Biochemist: What surface does the binder cover on this DUF4377 domain-containing protein from an unclassified Sphingobacterium?

Structural biologist: A helix, neighboring strands and their loops, with nonpolar side chains flanked by charges. The structures, and every gain, loss or tie in binding, are computed rather than measured.

Biochemist: The target sequence is: MKCLQIKSDKKNKWEYLAATIQGFDYQEGYRYRIRVKQTKQKDTDTIRYSLIEVVSKERTNELPSVAAFLARFKWNLLQLNGKDVTDSKASIGFDARNGTITGTTGCNNFWGNFTIKGDKISFIHLASTMRACNGQNIENDFFQIFEQKQIQFDIAEQTLNLYNDRKLVMIFGLERE

The starting minibinder, which receives the mutations, is: NPREEEEMNLLMSMLNEELAARFKRFRAWVEEEERSGRVSPEEANEELREYVFYLATKSAAQR

Predicted starting complex, target first:
């Protein structure tokens, strides 16, 4: 059971509450101002807390970021070096909390880290599974691009576009999971 | 939430015509996703805030 951090108007000091507040659906990443009712239980000599109302709900500690946007979607590879490669089923996903990328080339799975500076993205510490790939595959071209030291990116309405030396080399389409 | 609306309006005012058009098309798509039930109102708002922030950052870098 997670303990809530609370601050009453009188104390102006954050404390942990070891009890739940009945009727309150707490979501991480938000700061709430709520009114609660305290009721002492005769049988157990314990205190129950019940939500009267949520006065306000505001996001805390979360500034908008490009990494957070990328992390909201699965990104399916649509085009590689000017060619339609949707059939490859290659895709990537981002985790903005720890700076990780995971994905598949359609054959092998891979993982690593990413960093973003301005309109550049870099992928580092890339590792993958070692499955033998049947037929025509895009894996070598995929990793050749991802291993470039400076990749320019642009996020259009529903696409993530990657450039090497000002040339468009990958287009990913978002998918809501 | 009036505070988030003010933040979004400020960021939108930083966009040139091209980026503003991008945002409007993205917003139309997100609103349809919300209307169809594929995304909650809260998630839709977060997506809009994050995307307009990206576009505003891109606009500043172009100057």

Take E7R+F26L+E47W. Glu7 grazes target Pro64, Phe26 rests on Phe69 and Glu157, and Glu47 touches Phe73 and salt-bridges Arg176. Does this bring stronger predicted binding?

Structural biologist: No, it weakens sharply, and the binder shifts. Arg7 reaches target Trp14 and Tyr16, while Leu26 keeps the old partners. Trp47 lies against Arg72, Phe73 and Arg176 but cannot pair charges, a possible cost.

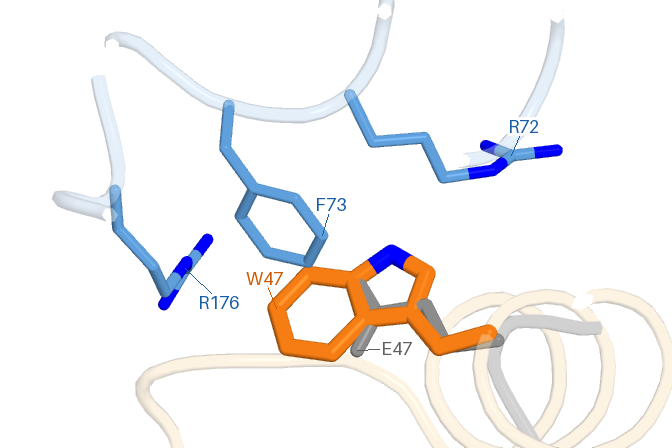
E47W beside target Arg72, Phe73 and Arg176, with the old side chain gray, the new orange and the target blue. Only one of the repeated predictions is pictured each time, with dashes for its possible hydrogen bonds; the text follows the consensus of the predictions, so the two can differ.

Biochemist: Judge R3E+E46K+Y51F. Arg3 has no steady partner, Glu46 pairs with target Arg72, and Tyr51 touches Phe69 and hydrogen-bonds to the backbone from Ile155 to Glu157. Does predicted binding drop?

Structural biologist: Yes, steeply, with no reliable placement. Phe51 lacks the hydrogen-bonding hydroxyl, and Lys46 may repel Arg72.

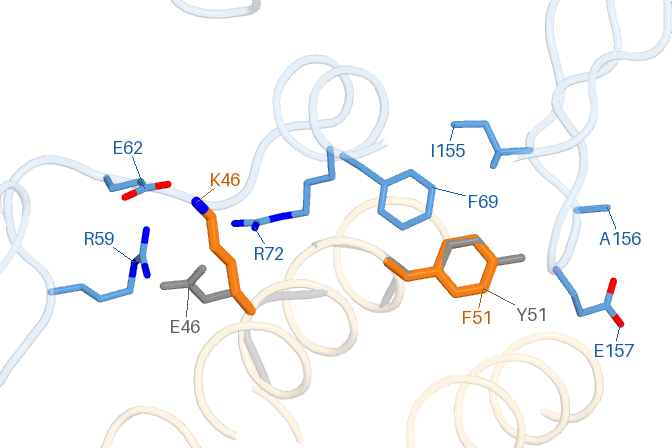
Y51F and E46K overlaid on the earlier pose, near target Arg72 and Ile155 to Glu157.

Biochemist: Is A21E+R38K+R49Y predicted to bind more strongly? Ala21 has no regular contact, Arg38 brushes target Arg176, and Arg49 brushes Pro64.

Structural biologist: No, it appears comparable. Tyr49 settles against Pro64 and the others stay peripheral, so the starting design stands.

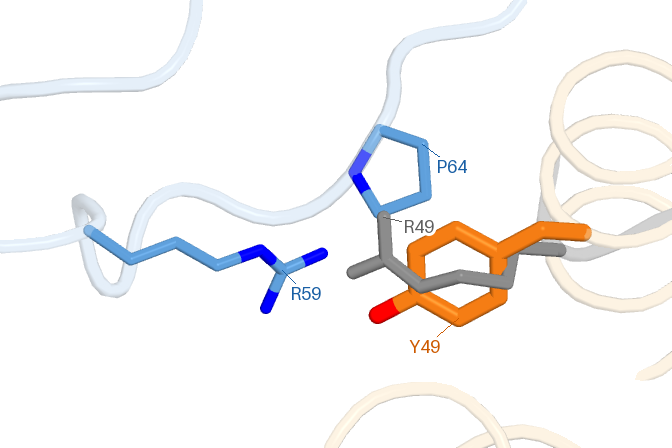
R49Y with target Arg59 and Pro64.

Biochemist: In R22Y+V39L+E47A, the original Arg22 engages target Asp154, Glu157 and the Ile155 backbone, while Val39 and Glu47 meet Arg176. Does modelled binding strengthen?

Structural biologist: No, it weakens greatly, leaving the arrangement uncertain. Giving up two salt bridges together is a plausible cause.

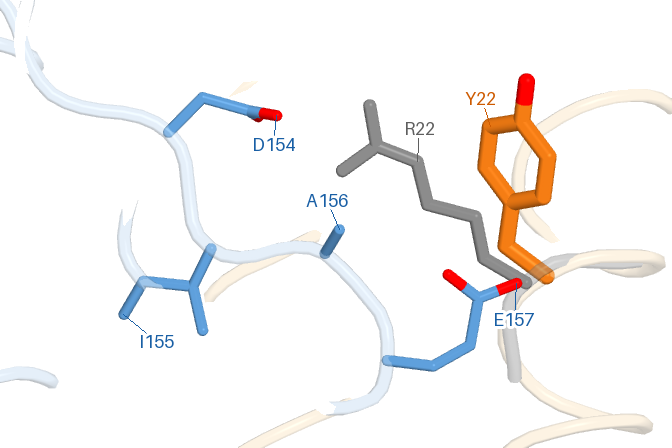
R22Y overlaid on the earlier pose, beside target Asp154 to Glu157.

Biochemist: Consider F26H+V39I+Y51R. Phe26 and Tyr51 share target Phe69, and Val39 touches Arg176. Does predicted binding fall?

Structural biologist: Yes, heavily, and no dependable pose emerges. Polar replacements for both rings probably suit Phe69 poorly.

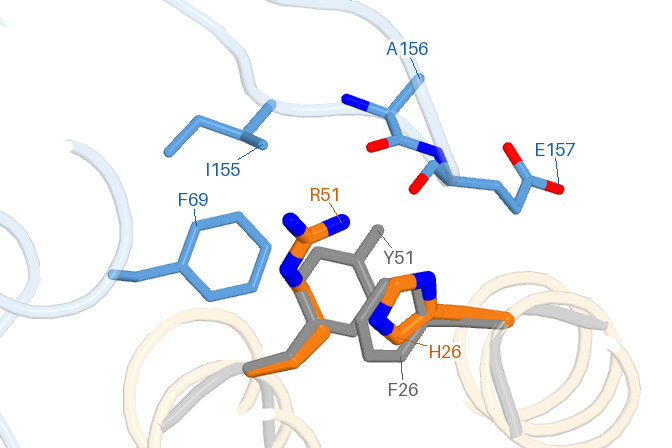
Y51R and F26H overlaid on the earlier pose, around target Phe69 and Ile155 to Glu157.

Biochemist: Is W29F+E33R+F53E expected to bind more tightly? Trp29 covers target Phe73, Gln158 and Leu174, Glu33 pairs with Arg176, and Phe53 lies on Pro64 and Ser65.

Structural biologist: No, it appears weaker. The smaller Phe29 misses Phe73, Arg33 forfeits the salt bridge, and Glu53 trades packing for a hydrogen bond to Ser65. Any of these could contribute.

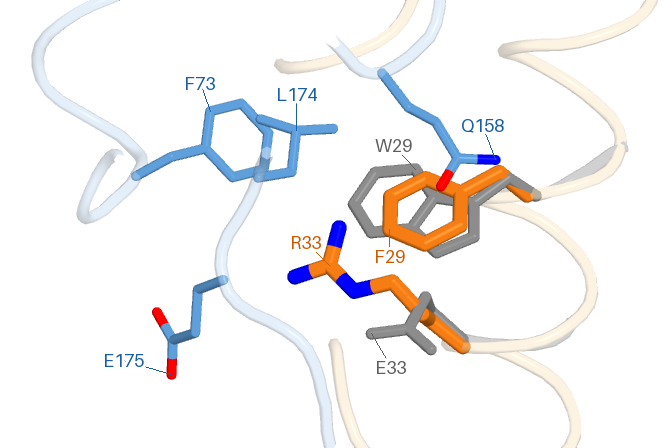
W29F and E33R with target Phe73, Gln158, Leu174 and Glu175.

Biochemist: R25I+E46F+K58H replaces residues paired with target Glu157, Arg72 and Asp154, respectively. Does predicted binding improve?

Structural biologist: No, it declines sharply, without a trustworthy complex. The combined loss of complementary charges may be responsible.

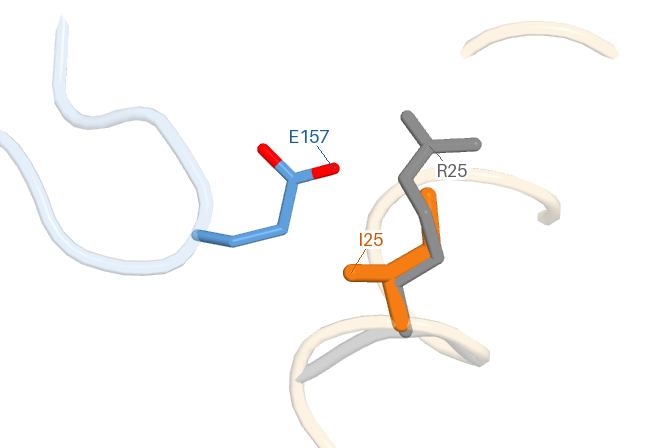
R25I overlaid on the earlier pose, beside target Glu157.

Biochemist: Judge L10E+R38K+E50L. Leu10 has no lasting contact, Arg38 skims target Arg176, and Glu50 lies against Ala68 and Phe69 while salt-bridging Arg72. Does predicted binding drop?

Structural biologist: No, it climbs, making this the best design so far. The binder shifts, and Leu50 touches all three of those residues plus Pro64. That largely nonpolar patch probably prefers leucine to a carboxylate, though the mutation is not isolated.

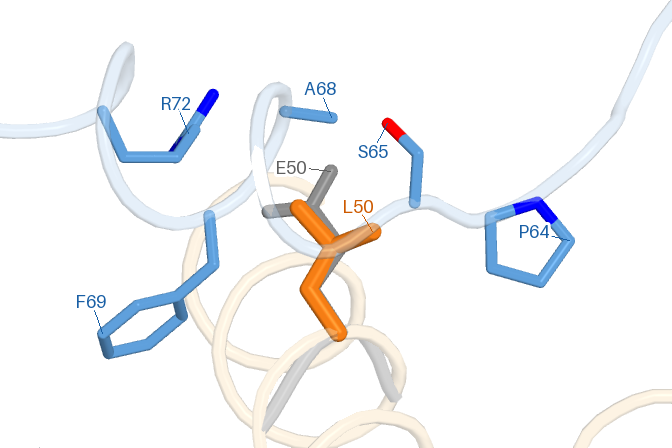
E50L among target Pro64, Ser65, Ala68, Phe69 and Arg72.

Biochemist: With those three carried forward, is F26H+W29K+E43Q predicted to bind more strongly? Phe26 contacts target Phe69 and Glu157, Trp29 spans Phe73, Gln158 and Leu174, and Glu43 makes a backbone hydrogen bond with Arg72.

Structural biologist: No, it looks weaker. Gln43 keeps that bond and His26 adds hydrogen bonds to Glu157 and Gln158, but Lys29 retains only Gln158. The new polar contacts apparently cannot replace the nonpolar coverage.

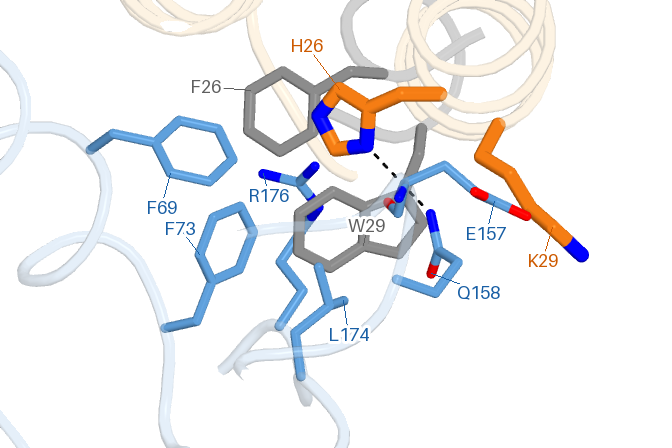
F26H and W29K near target Phe69, Phe73, Glu157, Gln158 and Leu174.

Biochemist: Does L11M+E47M+R49H strengthen modelled binding? Leu11 has no steady partner, Glu47 now bridges target Arg72 and Arg176, and Arg49 grazes Pro64.

Structural biologist: No, it weakens. Met47 touches only Phe73, and His49 makes no lasting contact. Binder Glu46 picks up Arg72, but that seems insufficient to replace an acid between two arginines.

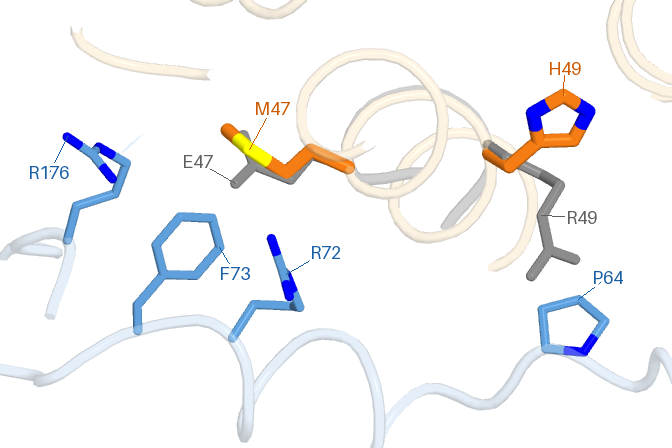
E47M and R49H with target Pro64, Arg72, Phe73 and Arg176.

Biochemist: F26N+W29F+Y51V changes the rings over target Phe69, Phe73 and the backbone around Ala156. Does predicted binding fall?

Structural biologist: Yes, drastically, with no credible docking. All three side chains shrink, presumably sacrificing packing along with the hydrogen bonds of Tyr51.

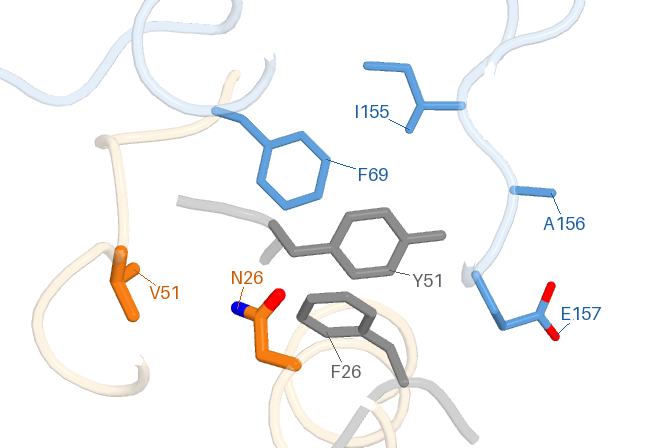
Y51V and F26N overlaid on the earlier pose, near target Phe69 and Ile155 to Glu157.

Biochemist: Is R3E+L11M+Y54M expected to bind more strongly? Arg3 and Leu11 lack steady contacts; Tyr54 touches target Val66 and Ile155 and hydrogen-bonds to Asp154 and the Ile155 backbone.

Structural biologist: No, it appears much weaker. Met54 contacts Val66, Phe69 and Ile155 without those bonds. The binder moves and its Tyr51 loses Ile155, suggesting that Tyr54 helps position its neighbor.

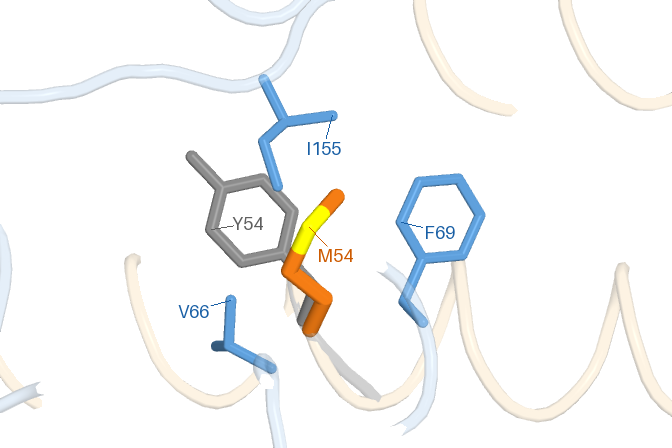
Y54M with target Val66, Phe69 and Ile155.

Biochemist: In E7D+R22K+Y54F, Glu7 starts without a partner, while Arg22 and Tyr54 both engage target Asp154 and the Ile155 backbone. Does predicted binding rise?

Structural biologist: No, it falls. Lys22 only touches Glu157, and Phe54 packs without hydrogen bonding. These conservative swaps remove polar links to the target strand, the likely cost.

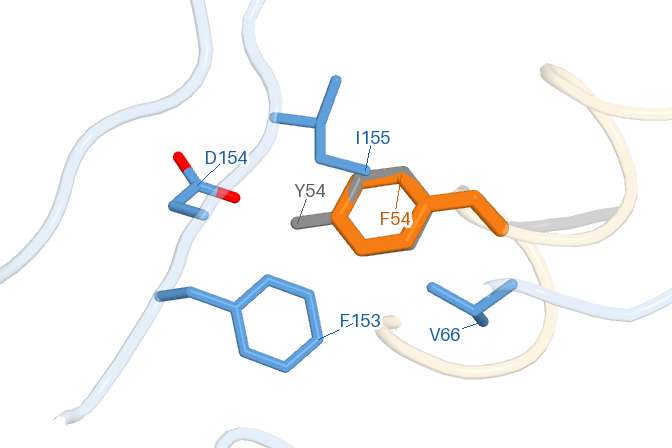
Y54F beside target Val66, Phe153, Asp154 and Ile155.

Biochemist: Judge M14Q+R49Y+F53Y. Met14 has no regular contact, Arg49 skims target Pro64, and Phe53 covers Pro64 and Ser65. Does predicted binding drop?

Structural biologist: No, it holds steady. Tyr53 keeps both contacts and Tyr49 again meets Pro64, so either ring seems acceptable at 53.

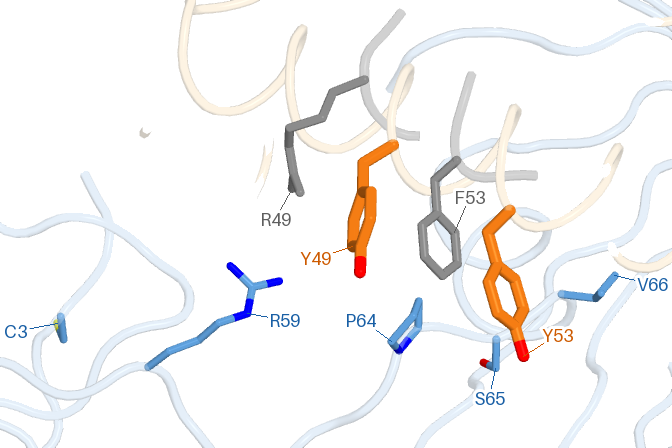
F53Y and R49Y near target Pro64, Ser65 and Val66.

Biochemist: Is R3K+E47W+Y51R predicted to bind more tightly? Arg3 has no steady partner, Glu47 pairs with target Arg72 and Arg176, and Tyr51 links Phe69 to the backbone around Ala156.

Structural biologist: No, it appears far weaker, and its placement is unresolved. Losing both the acid and the tyrosine probably removes two anchors.

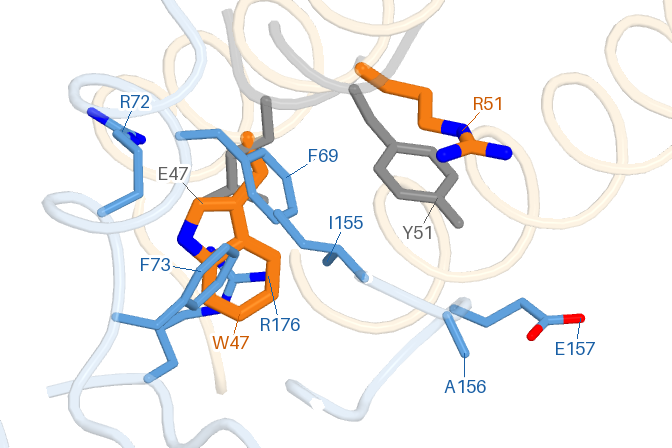
Y51R and E47W overlaid on the earlier pose, near target Phe69, Arg72, Ala156 and Arg176.

Biochemist: Does E7S+L11V+E46A strengthen modelled binding? Glu7 and Leu11 lack stable contacts, and Glu46 now only brushes target Arg72.

Structural biologist: No, it matches the best design so far, despite a shifted pose. Ala46 also brushes Arg72, so this acid seems dispensable here.

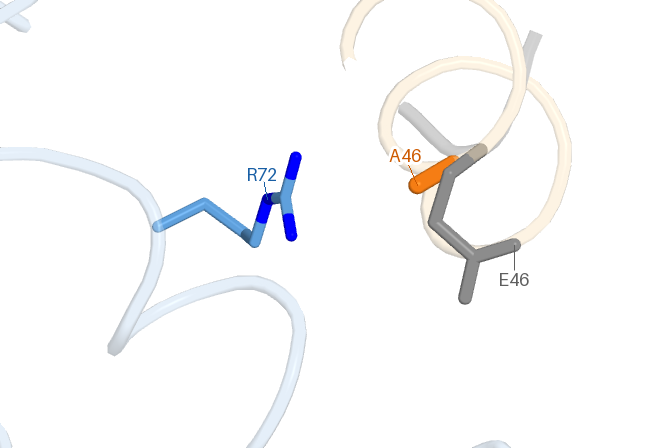
E46A beside target Arg72.

Biochemist: Consider L11V+F26M+K38L. Leu11 has no steady partner, Phe26 rests on target Phe69 and Glu157, and Lys38 grazes Arg176. Does predicted binding decline?

Structural biologist: Yes, it does. Met26 keeps both partners, but the binder shifts and its Leu50 and Phe53 leave Pro64. A rigid ring at 26 may seat the helices better.

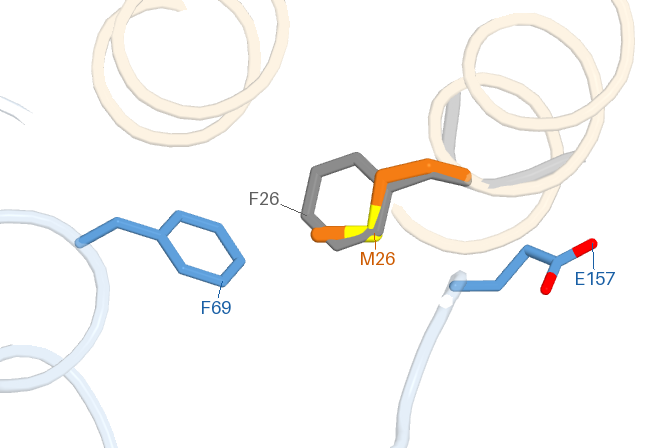
F26M with target Phe69 and Glu157.

Biochemist: Is E34V+E47D+T57L predicted to bind more strongly? Glu34 and Thr57 lack regular contacts; Glu47 touches target Phe73 and bridges Arg72 and Arg176.

Structural biologist: Yes, it appears stronger and becomes the best design so far. Asp47 keeps both salt bridges while leaving Phe73, and Leu57 just reaches Val66. The contacts do not clearly explain the gain.

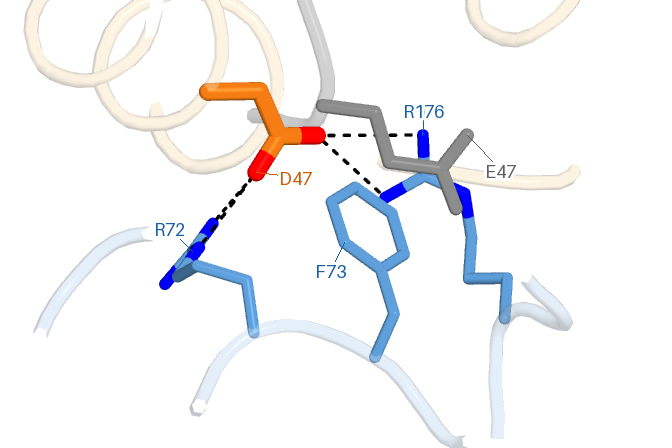
E47D with target Arg72, Phe73 and Arg176.

Biochemist: Building on that, E6R+M8I+E33D changes two residues without steady contacts, plus Glu33, which pairs with target Arg176. Does predicted binding improve?

Structural biologist: No, it stays about level. Asp33 preserves the salt bridge, so either acid seems to serve.

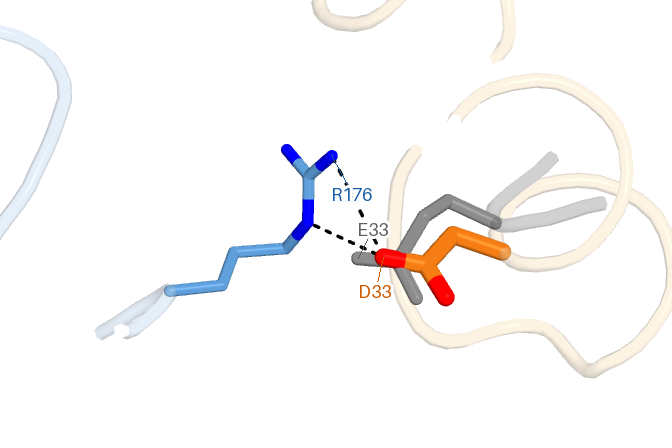
E33D beside target Arg176.

Biochemist: Which design comes out best overall?

Structural biologist: The one combining L10E+R38K+E50L with E34V+E47D+T57L. It has a confidently modelled interface and is predicted to bind more strongly than the starting design.

Its sequence is: NPREEEEMNELMSMLNEELAARFKRFRAWVEEEVRSGKVSPEEANEDLRLYVFYLALKSAAQR

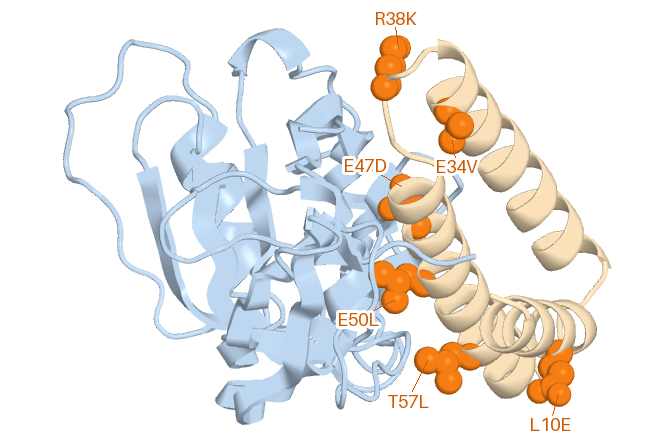
The final complex, with the target pale blue, the binder pale orange and the changed side chains as orange spheres.

Biochemist: What does this target want from a binder?

Structural biologist: The predictions favor a nonpolar center: binder Phe26 and Leu50 against target Phe69, Trp29 over Leu174, and an aromatic ring at 53 on Pro64. They favor tyrosines at 51 and 54, which both pack and hydrogen-bond to the target backbone around Ile155. Around that center, binder Arg22, Arg25 and Lys58 complement target Asp154 and Glu157, an acid at 47 bridges Arg72 and Arg176, and another at 33 meets Arg176.

Since mutations always come in groups, individual credit remains an inference. Still, the predictions argue against replacing those tyrosines, substituting the rings at 26 and 29, or removing the charge at 47. Binder positions 46 and 49 and much of the first helix look more forgiving.